Client: The target is a putative acetyltransferase from Actinomycetes: MTGLEVRPAQETDRTSVRRVVEAAFGEEGERVADLVEALHAARRVQLSLVAEVDGAVAGHVQLNHSWVDAREALVDVLVLSPLSVAPAHQRSGLGTTLVATALAAARESGAPAVFLEGAPGYYGARGFGRASEHGFERPSVRIPDPAFQVALLPAHEAWMTGRLVYCDPFWAHDCVGLRDPLLAELEERLG

My starting design is a 65-residue minibinder: MFNASREDLRKSDDLGRKVRYRERVVEKARVLLENGELSKDRFTPEELKALKEEIELYKKHPGYY

Folding the sequences together gives this model.
Amino acid sequence: MTGLEVRPAQETDRTSVRRVVEAAFGEEGERVADLVEALHAARRVQLSLVAEVDGAVAGHVQLNHSWVDAREALVDVLVLSPLSVAPAHQRSGLGTTLVATALAAARESGAPAVFLEGAPGYYGARGFGRASEHGFERPSVRIPDPAFQVALLPAHEAWMTGRLVYCDPFWAHDCVGLRDPLLAELEERLG
Amino acid sequence: MFNASREDLRKSDDLGRKVRYRERVVEKARVLLENGELSKDRFTPEELKALKEEIELYKKHPGYY
């Protein structure tokens, strides 16, 4: 990718980041963009990266603080959310670069793991695997087990297992998994 | 990196607990519907309020990831 630069996001990038997030997430774009801003306001953001292509912001990835409530101790972990690539740049390797850069930074920070909700095929090729296979529990049943993914980093130790607890903005902005489509049928049945 | 505390965890988990309660009410409704037993009489007033709120939220934002 010619002219590609990945760098920390700055305050002057706020509008561009919102635009890219909204474009990438379609119908959910406003809610995900509001989540991004709420995570910053709550001081939960550990890392925010933008990808510039020819001087224009075309991608964004964010690592946010959350916890694993392990038996032995409370473990500080990171949640990768969102990963956004402008539609014009999708399938160009930009998302792969953003994820690789984010994981390298997470490793350097000493974080033991990075979690996300995402397509297993996409993230499985990029350092992630099914989190339940490593003793982690979903923060909510709204997250399908195959989408509950983790990248284990060198600081991870085998005792670091248990339930992932999302930080408050994920819950407050309704950004945890999917609602059951049965709800449409329930309204009909209950009147 | 933020320095988490048990108090920060507790506040976030309280929000999650409220969401999980609503999830359990929806699951109760699913089981009742599948068994042909769904009716308002099978829910407390608190559960019906939670279910109605979930239905309204779904209509506005179906929720995708």
């Amino acid at each position: 990718m010619t002219g590609l630069e990945v760098r920390p996001a700055q305050e002057t990038d706020r509008t561009s980041v919102r635009r890219v997030v909204e474009a990438a997430f379609g119908e959910e774009g406003e809610r995900v963009a509001d989540l991004v801003e709420a995570l910053h306001a709550a001081r939960r953001v550990q890392l925010s990266l933008v990808a510039e292509v020819d001087g224009a912001v075309a991608g964004h990835v964010q690592l946010n603080h959350s916890w694993v409530d392990a038996r032995e101790a409370l473990v500080d972990v990171l949640v990768l959310s969102p990963l956004s690539v402008a539609p014009a740049h999708q399938r160009s390797g930009l998302g792969t670069t953003l994820v690789a850069t984010a994981l390298a930074a997470a490793r350097e920070s000493g974080a033991p793991a990075v979690f996300l909700e995402g397509a297993p095929g996409y993230y499985g090729a990029r350092g992630f695997g099914r989190a339940s296979e490593h003793g982690f529990e979903r923060p909510s049943v709204r997250i399908p087990d195959p989408a509950f993914q983790v990248a284990l980093l060198p600081a991870h130790e085998a005792w670091m297992t248990g339930r992932l607890v999302y930080c408050d903005p994920f819950w407050a902005h309704d950004c945890v998994g999917l609602r059951d489509p049965l709800l449409a049928e329930l309204e009909e049945r209950l009147g | 990196m933020f320095n988490a505390s048990r108090e920060d965890l507790r506040k976030s988990d309280d929000l999650g607990r409220k969401v999980r309660y609503r999830e359990r009410v929806v699951e109760k409704a699913r089981v009742l519907l599948e068994n042909g037993e769904l009716s308002k009489d099978r829910f407390t007033p608190e559960e019906l309020k939670a279910l109605k709120e979930e239905i309204e939220l779904y209509k506005k934002h179906p929720g995708y990831y």

Where does it sit?

Consultant: Its first helix runs past target W67, V165 and W171, its second lies along target R179 to L190, and its tail reaches target E28 and R31. All structures and outcomes here are computed, with nothing measured. In each change, the residue named is the binder's.

Client: How would F2->Q/R6->V fare against the starting design?

Consultant: Likely on par. Near the N-terminus, glutamine only grazes target H65, where phenylalanine rested, and valine loses arginine's contact with target L74. Binder M1 gains contacts, perhaps compensating. The start remains our working design.

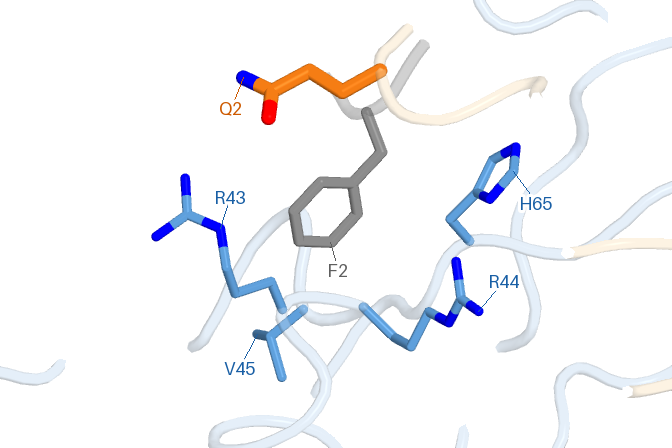
F2->Q near target R44 and H65, with the old side chain gray, the new one orange and target residues blue. The close-ups each come from a single predicted structure, whose polar contacts are dashed; the text follows the consensus of the predictions, so the two can differ.

Client: How would L57->F/K59->H alter engagement?

Consultant: It is predicted to weaken it. In the second helix, L57 lies against target R179 and K59 pairs with target E187. The mutant has no reliable placement, but mostly uncharged histidine would probably forfeit that salt bridge.

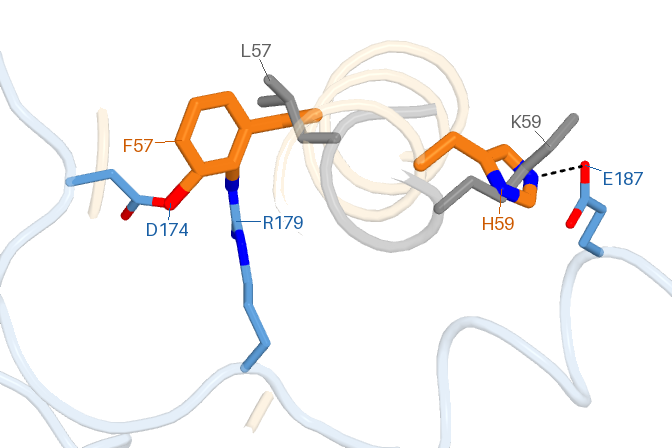
L57->F/K59->H with target D174, R179 and E187.

Client: Does D8->P/E56->Q strengthen the hold?

Consultant: No, predicted binding gets weaker, and the pose is uncertain. Glutamine should ease repulsion from target E187, but proline may disturb the first helix where D8 meets target W67.

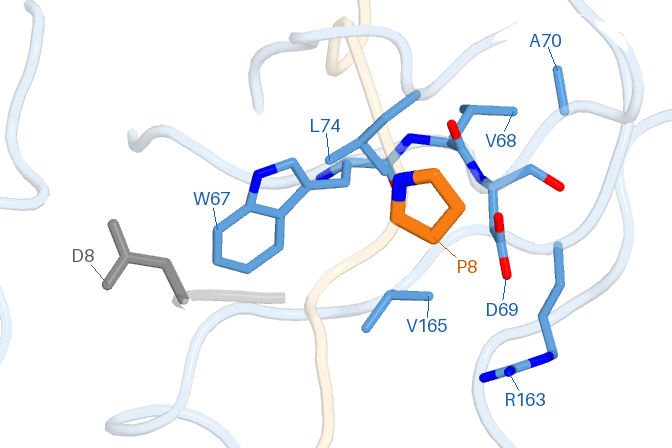
D8->P laid onto the earlier pose, near target W67, D69 and L74.

Client: Does L15->I/L38->N bind less or more avidly?

Consultant: About equally, by prediction. Isoleucine keeps leucine's contacts with target D168 and W171. In the loop between helices, asparagine trades contact with target R189 and L190 for a backbone hydrogen bond to target G191.

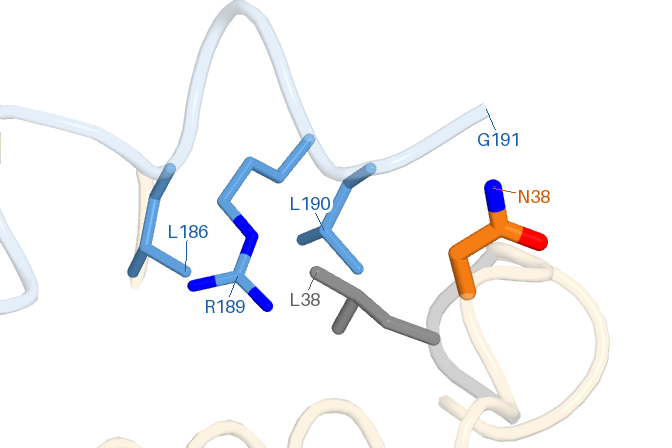
L38->N with target R189, L190 and G191.

Client: Is A29->L/Y58->K harmful or helpful?

Consultant: Harmful, the model says, and it settles on no clear pose. Y58 spreads over target R179, P181, L183 and A184, a surface lysine may cover poorly. Leucine could also crowd target L186, which A29 touches.

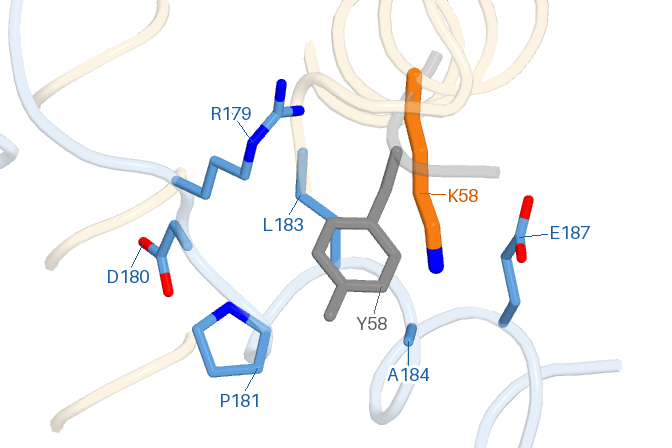
Y58->K with target R179, P181, L183 and A184.

Client: How would K40->A/Y58->E fare?

Consultant: Likely worse than the working design, with no dependable pose. Alanine shortens a loop side chain that reaches target L190. Both charged replacements for Y58 accompany losses, suggesting its ring matters, though neither comes alone.

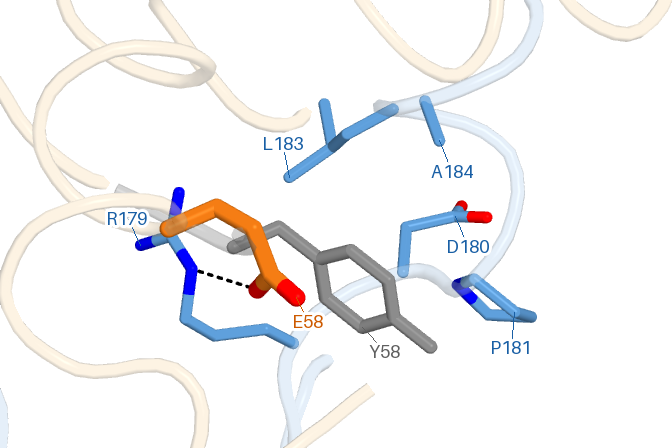
Y58->E with target R179, P181, L183 and A184.

Client: What does D8->T/S39->T do to engagement?

Consultant: It weakens it in the prediction, leaving the placement unclear. D8 touches target W67, while S39 only brushes target L190. Threonine is a poor helix former, which could matter at position 8, but the contacts don't settle the cause.

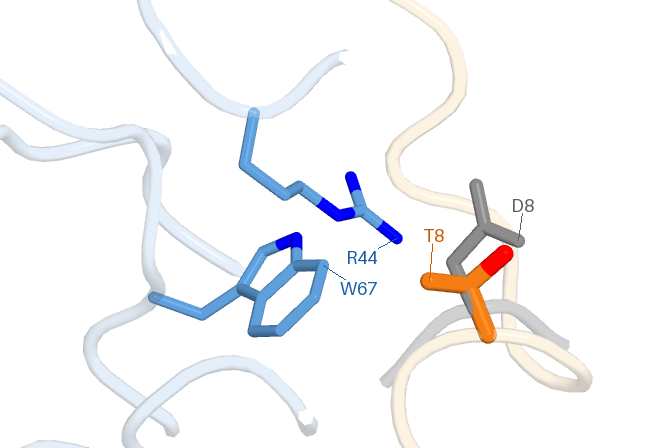
D8->T with target R44 and W67.

Client: Does S39->A/P62->K strengthen the hold?

Consultant: Yes, predicted binding improves, and this becomes the working design. Alanine skims target L190 as serine did. In the tail, proline grazed target R179, and lysine finds no consistent partner. These contacts don't explain the gain.

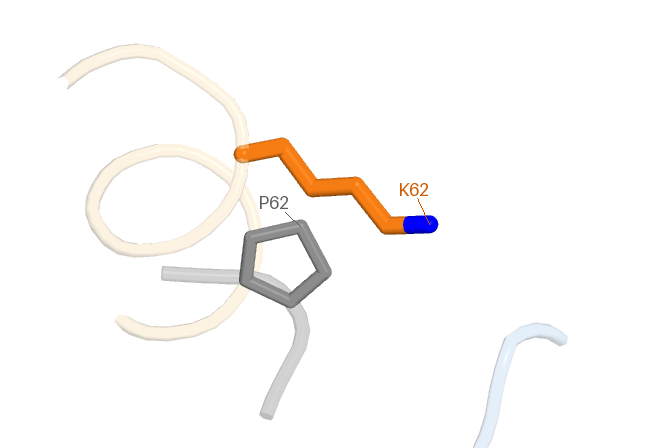
P62->K, with the old binder laid onto the new pose and no target residue close enough to draw.

Client: Does L9->Q/V19->P bind less or more avidly?

Consultant: Far less avidly, as modelled, with no trustworthy pose. L9 nestles among target W67, L74 and V165, a hydrophobic patch that glutamine probably suits poorly. Proline may also kink the first helix where V19 meets target W171.

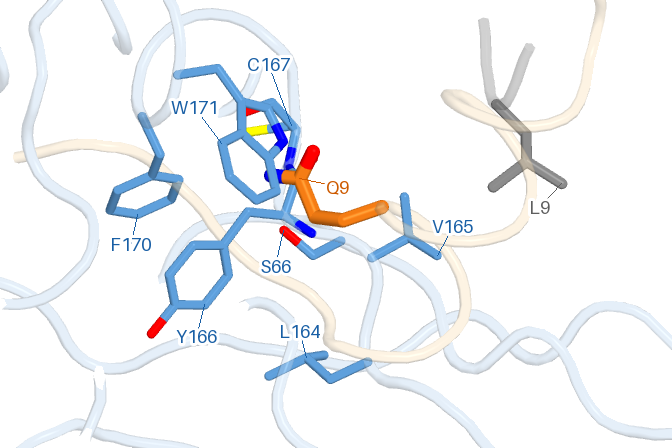
L9->Q laid onto the earlier pose, near target V165, C167 and W171.

Client: Is L9->Y/G16->A harmful or helpful?

Consultant: Very helpful in the prediction, so both changes join the working design. Tyrosine keeps leucine's hydrophobic contacts and adds a hydrogen bond to target D69. Alanine rests against target W171, which glycine scarcely reached, and may steady the helix. Binder D13 loses its salt bridge to target R163, apparently an affordable cost.

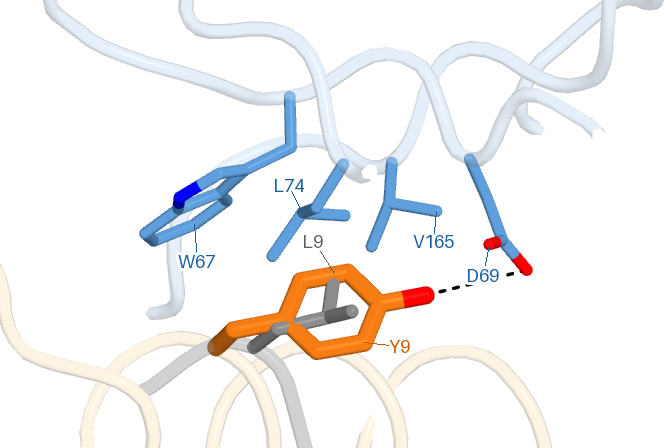
L9->Y with target W67, D69, L74 and V165.

Client: How would Y9->L/S12->K fare?

Consultant: Likely far worse, and its position is unresolved. Leucine cannot make the hydrogen bond to target D69. S12 tucks against target W67 and C167 and hydrogen-bonds to the backbone of target D168, where lysine may be too long.

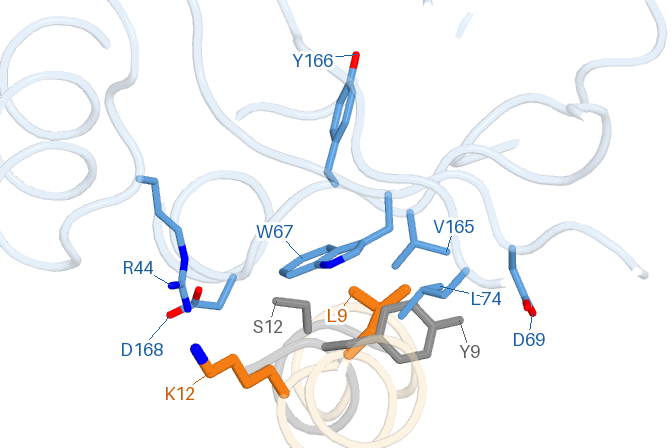
Y9->L/S12->K laid onto the earlier pose, near target W67, D69 and D168.

Client: How would S12->D/L15->A alter engagement?

Consultant: It is expected to weaken it greatly, with no convincing pose. Aspartate would put negative charge beside target D168, and alanine would shrink L15's hydrophobic contact with target W171. Either could be responsible.

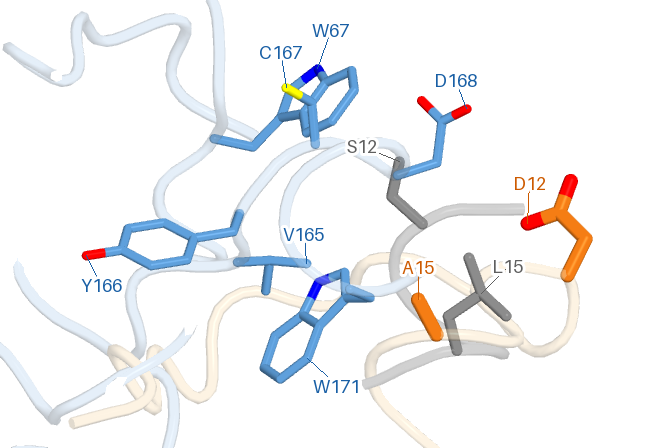
S12->D/L15->A laid onto the earlier pose, near target C167, D168 and W171.

Client: Does S12->M/E54->D strengthen the hold?

Consultant: No, modelled binding gets much weaker. Methionine keeps serine's neighbors but loses the hydrogen bond to target D168. E54 bridges target R142 and R179, whereas the shorter aspartate reaches only R179. Binder E23 also loses its salt bridge to R142. Each S12 replacement accompanies a large loss, which suggests a need for its small hydroxyl side chain, though none is isolated.

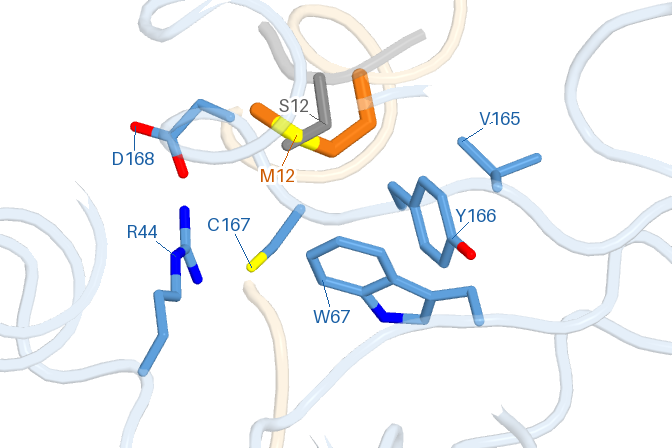
S12->M with target W67, C167 and D168.

Client: Does A16->V/H61->A bind less or more avidly?

Consultant: Much less avidly, by prediction. Valine still touches target W171, but alanine drops H61's hydrogen bonds to target R31 and D174. Binder G63 and Y64 lose backbone hydrogen bonds too, so the histidine may anchor the tail, although valine's bulk could contribute.

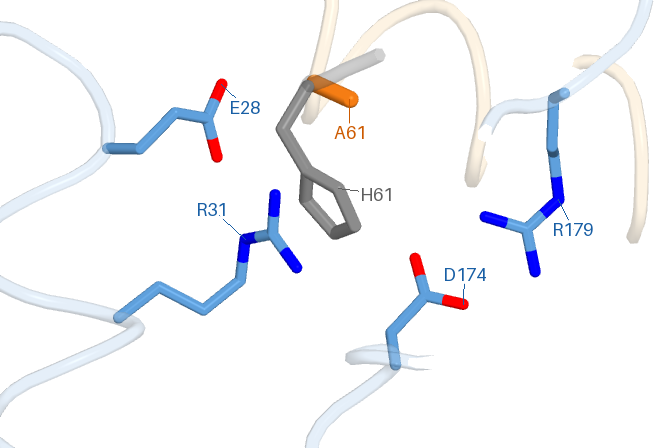
H61->A with target E28, R31 and D174.

Client: Is E23->D/Y64->I harmful or helpful?

Consultant: Helpful, as computed, and this is the new working design. Aspartate loses a hydrogen bond to target S140 but keeps the salt bridge to target R142 and nestles against it. Isoleucine gives up target F25, V32 and S81 for E28 and R31, retaining C175 and the backbone hydrogen bond to G177. Shorter side chains may fit more snugly here, but the credit can't be divided.

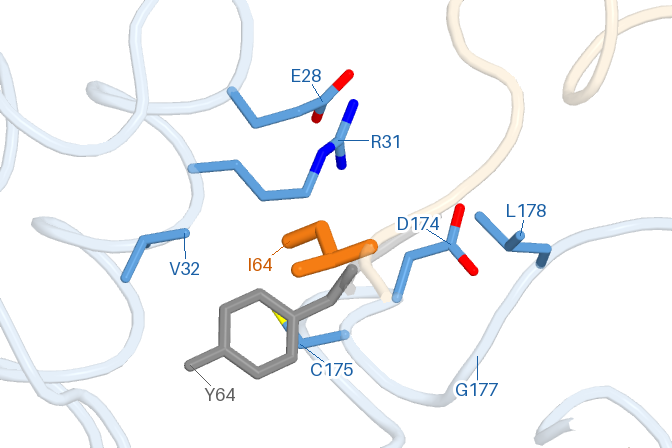
Y64->I with target E28, R31, C175 and G177.

Client: How would V19->T/L57->A fare?

Consultant: Likely on par, so the working design stays. Threonine, shaped much like valine, keeps contact with target R142 and W171. Alanine nearly loses touch with target R179, suggesting that L57's contact contributes little.

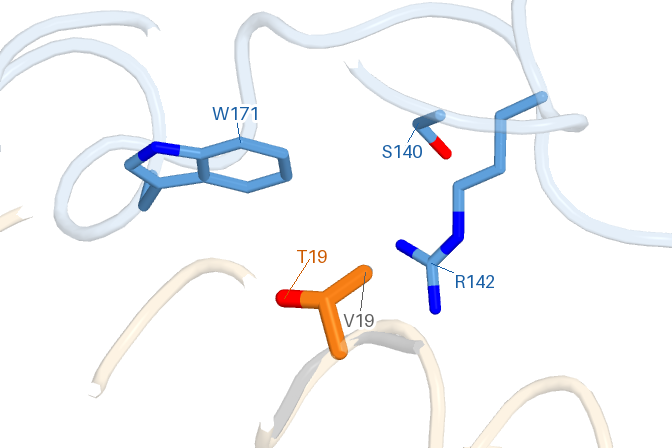
V19->T with target S140, R142 and W171.

Client: Which design is best overall?

Consultant: The one carrying L9->Y/G16->A/E23->D/S39->A/P62->K/Y64->I. It is predicted to bind far better than the start, with a confidently modelled interface: MFNASREDYRKSDDLARKVRYRDRVVEKARVLLENGELAKDRFTPEELKALKEEIELYKKHKGIY

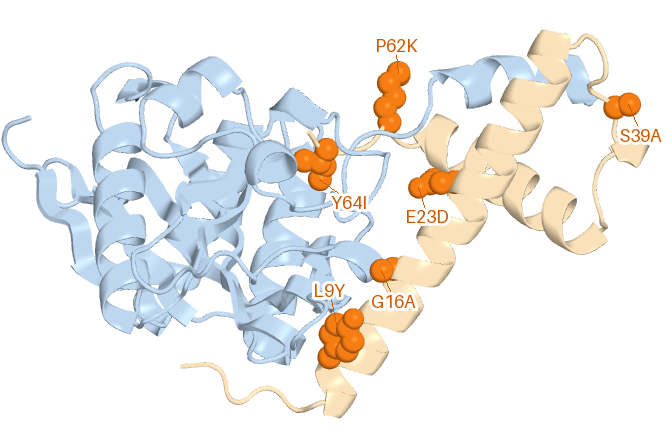
The final complex, with the target pale blue, the binder pale orange and side chains that differ from the start as orange spheres.

Client: What does this target want from a binder?

Consultant: Changes come in pairs, so individual preferences are inferences. In the first helix, the predictions favor tyrosine at 9, covering target W67, L74 and V165 while bonding to D69, and serine at 12 against the target's D168 backbone. Target W171 suits alanine at 16 and a branched hydrophobic residue at 15.

They also favor charge pairing: aspartate at 23 for target R142, glutamate at 54 for R142 and R179, and lysine at 59 for E187. Y58 supplies a broad ring over target P181 and L183, while H61's hydrogen bonds and I64's hydrophobic side chain appear to secure the tail.

Positions 2, 6 and 38 tolerate the replacements tried, as do threonine at 19 and alanine at 57. The predictions argue against proline in the first helix, bulk or charge at 12, charge at 58, shortening E54 and removing H61's hydrogen bonds.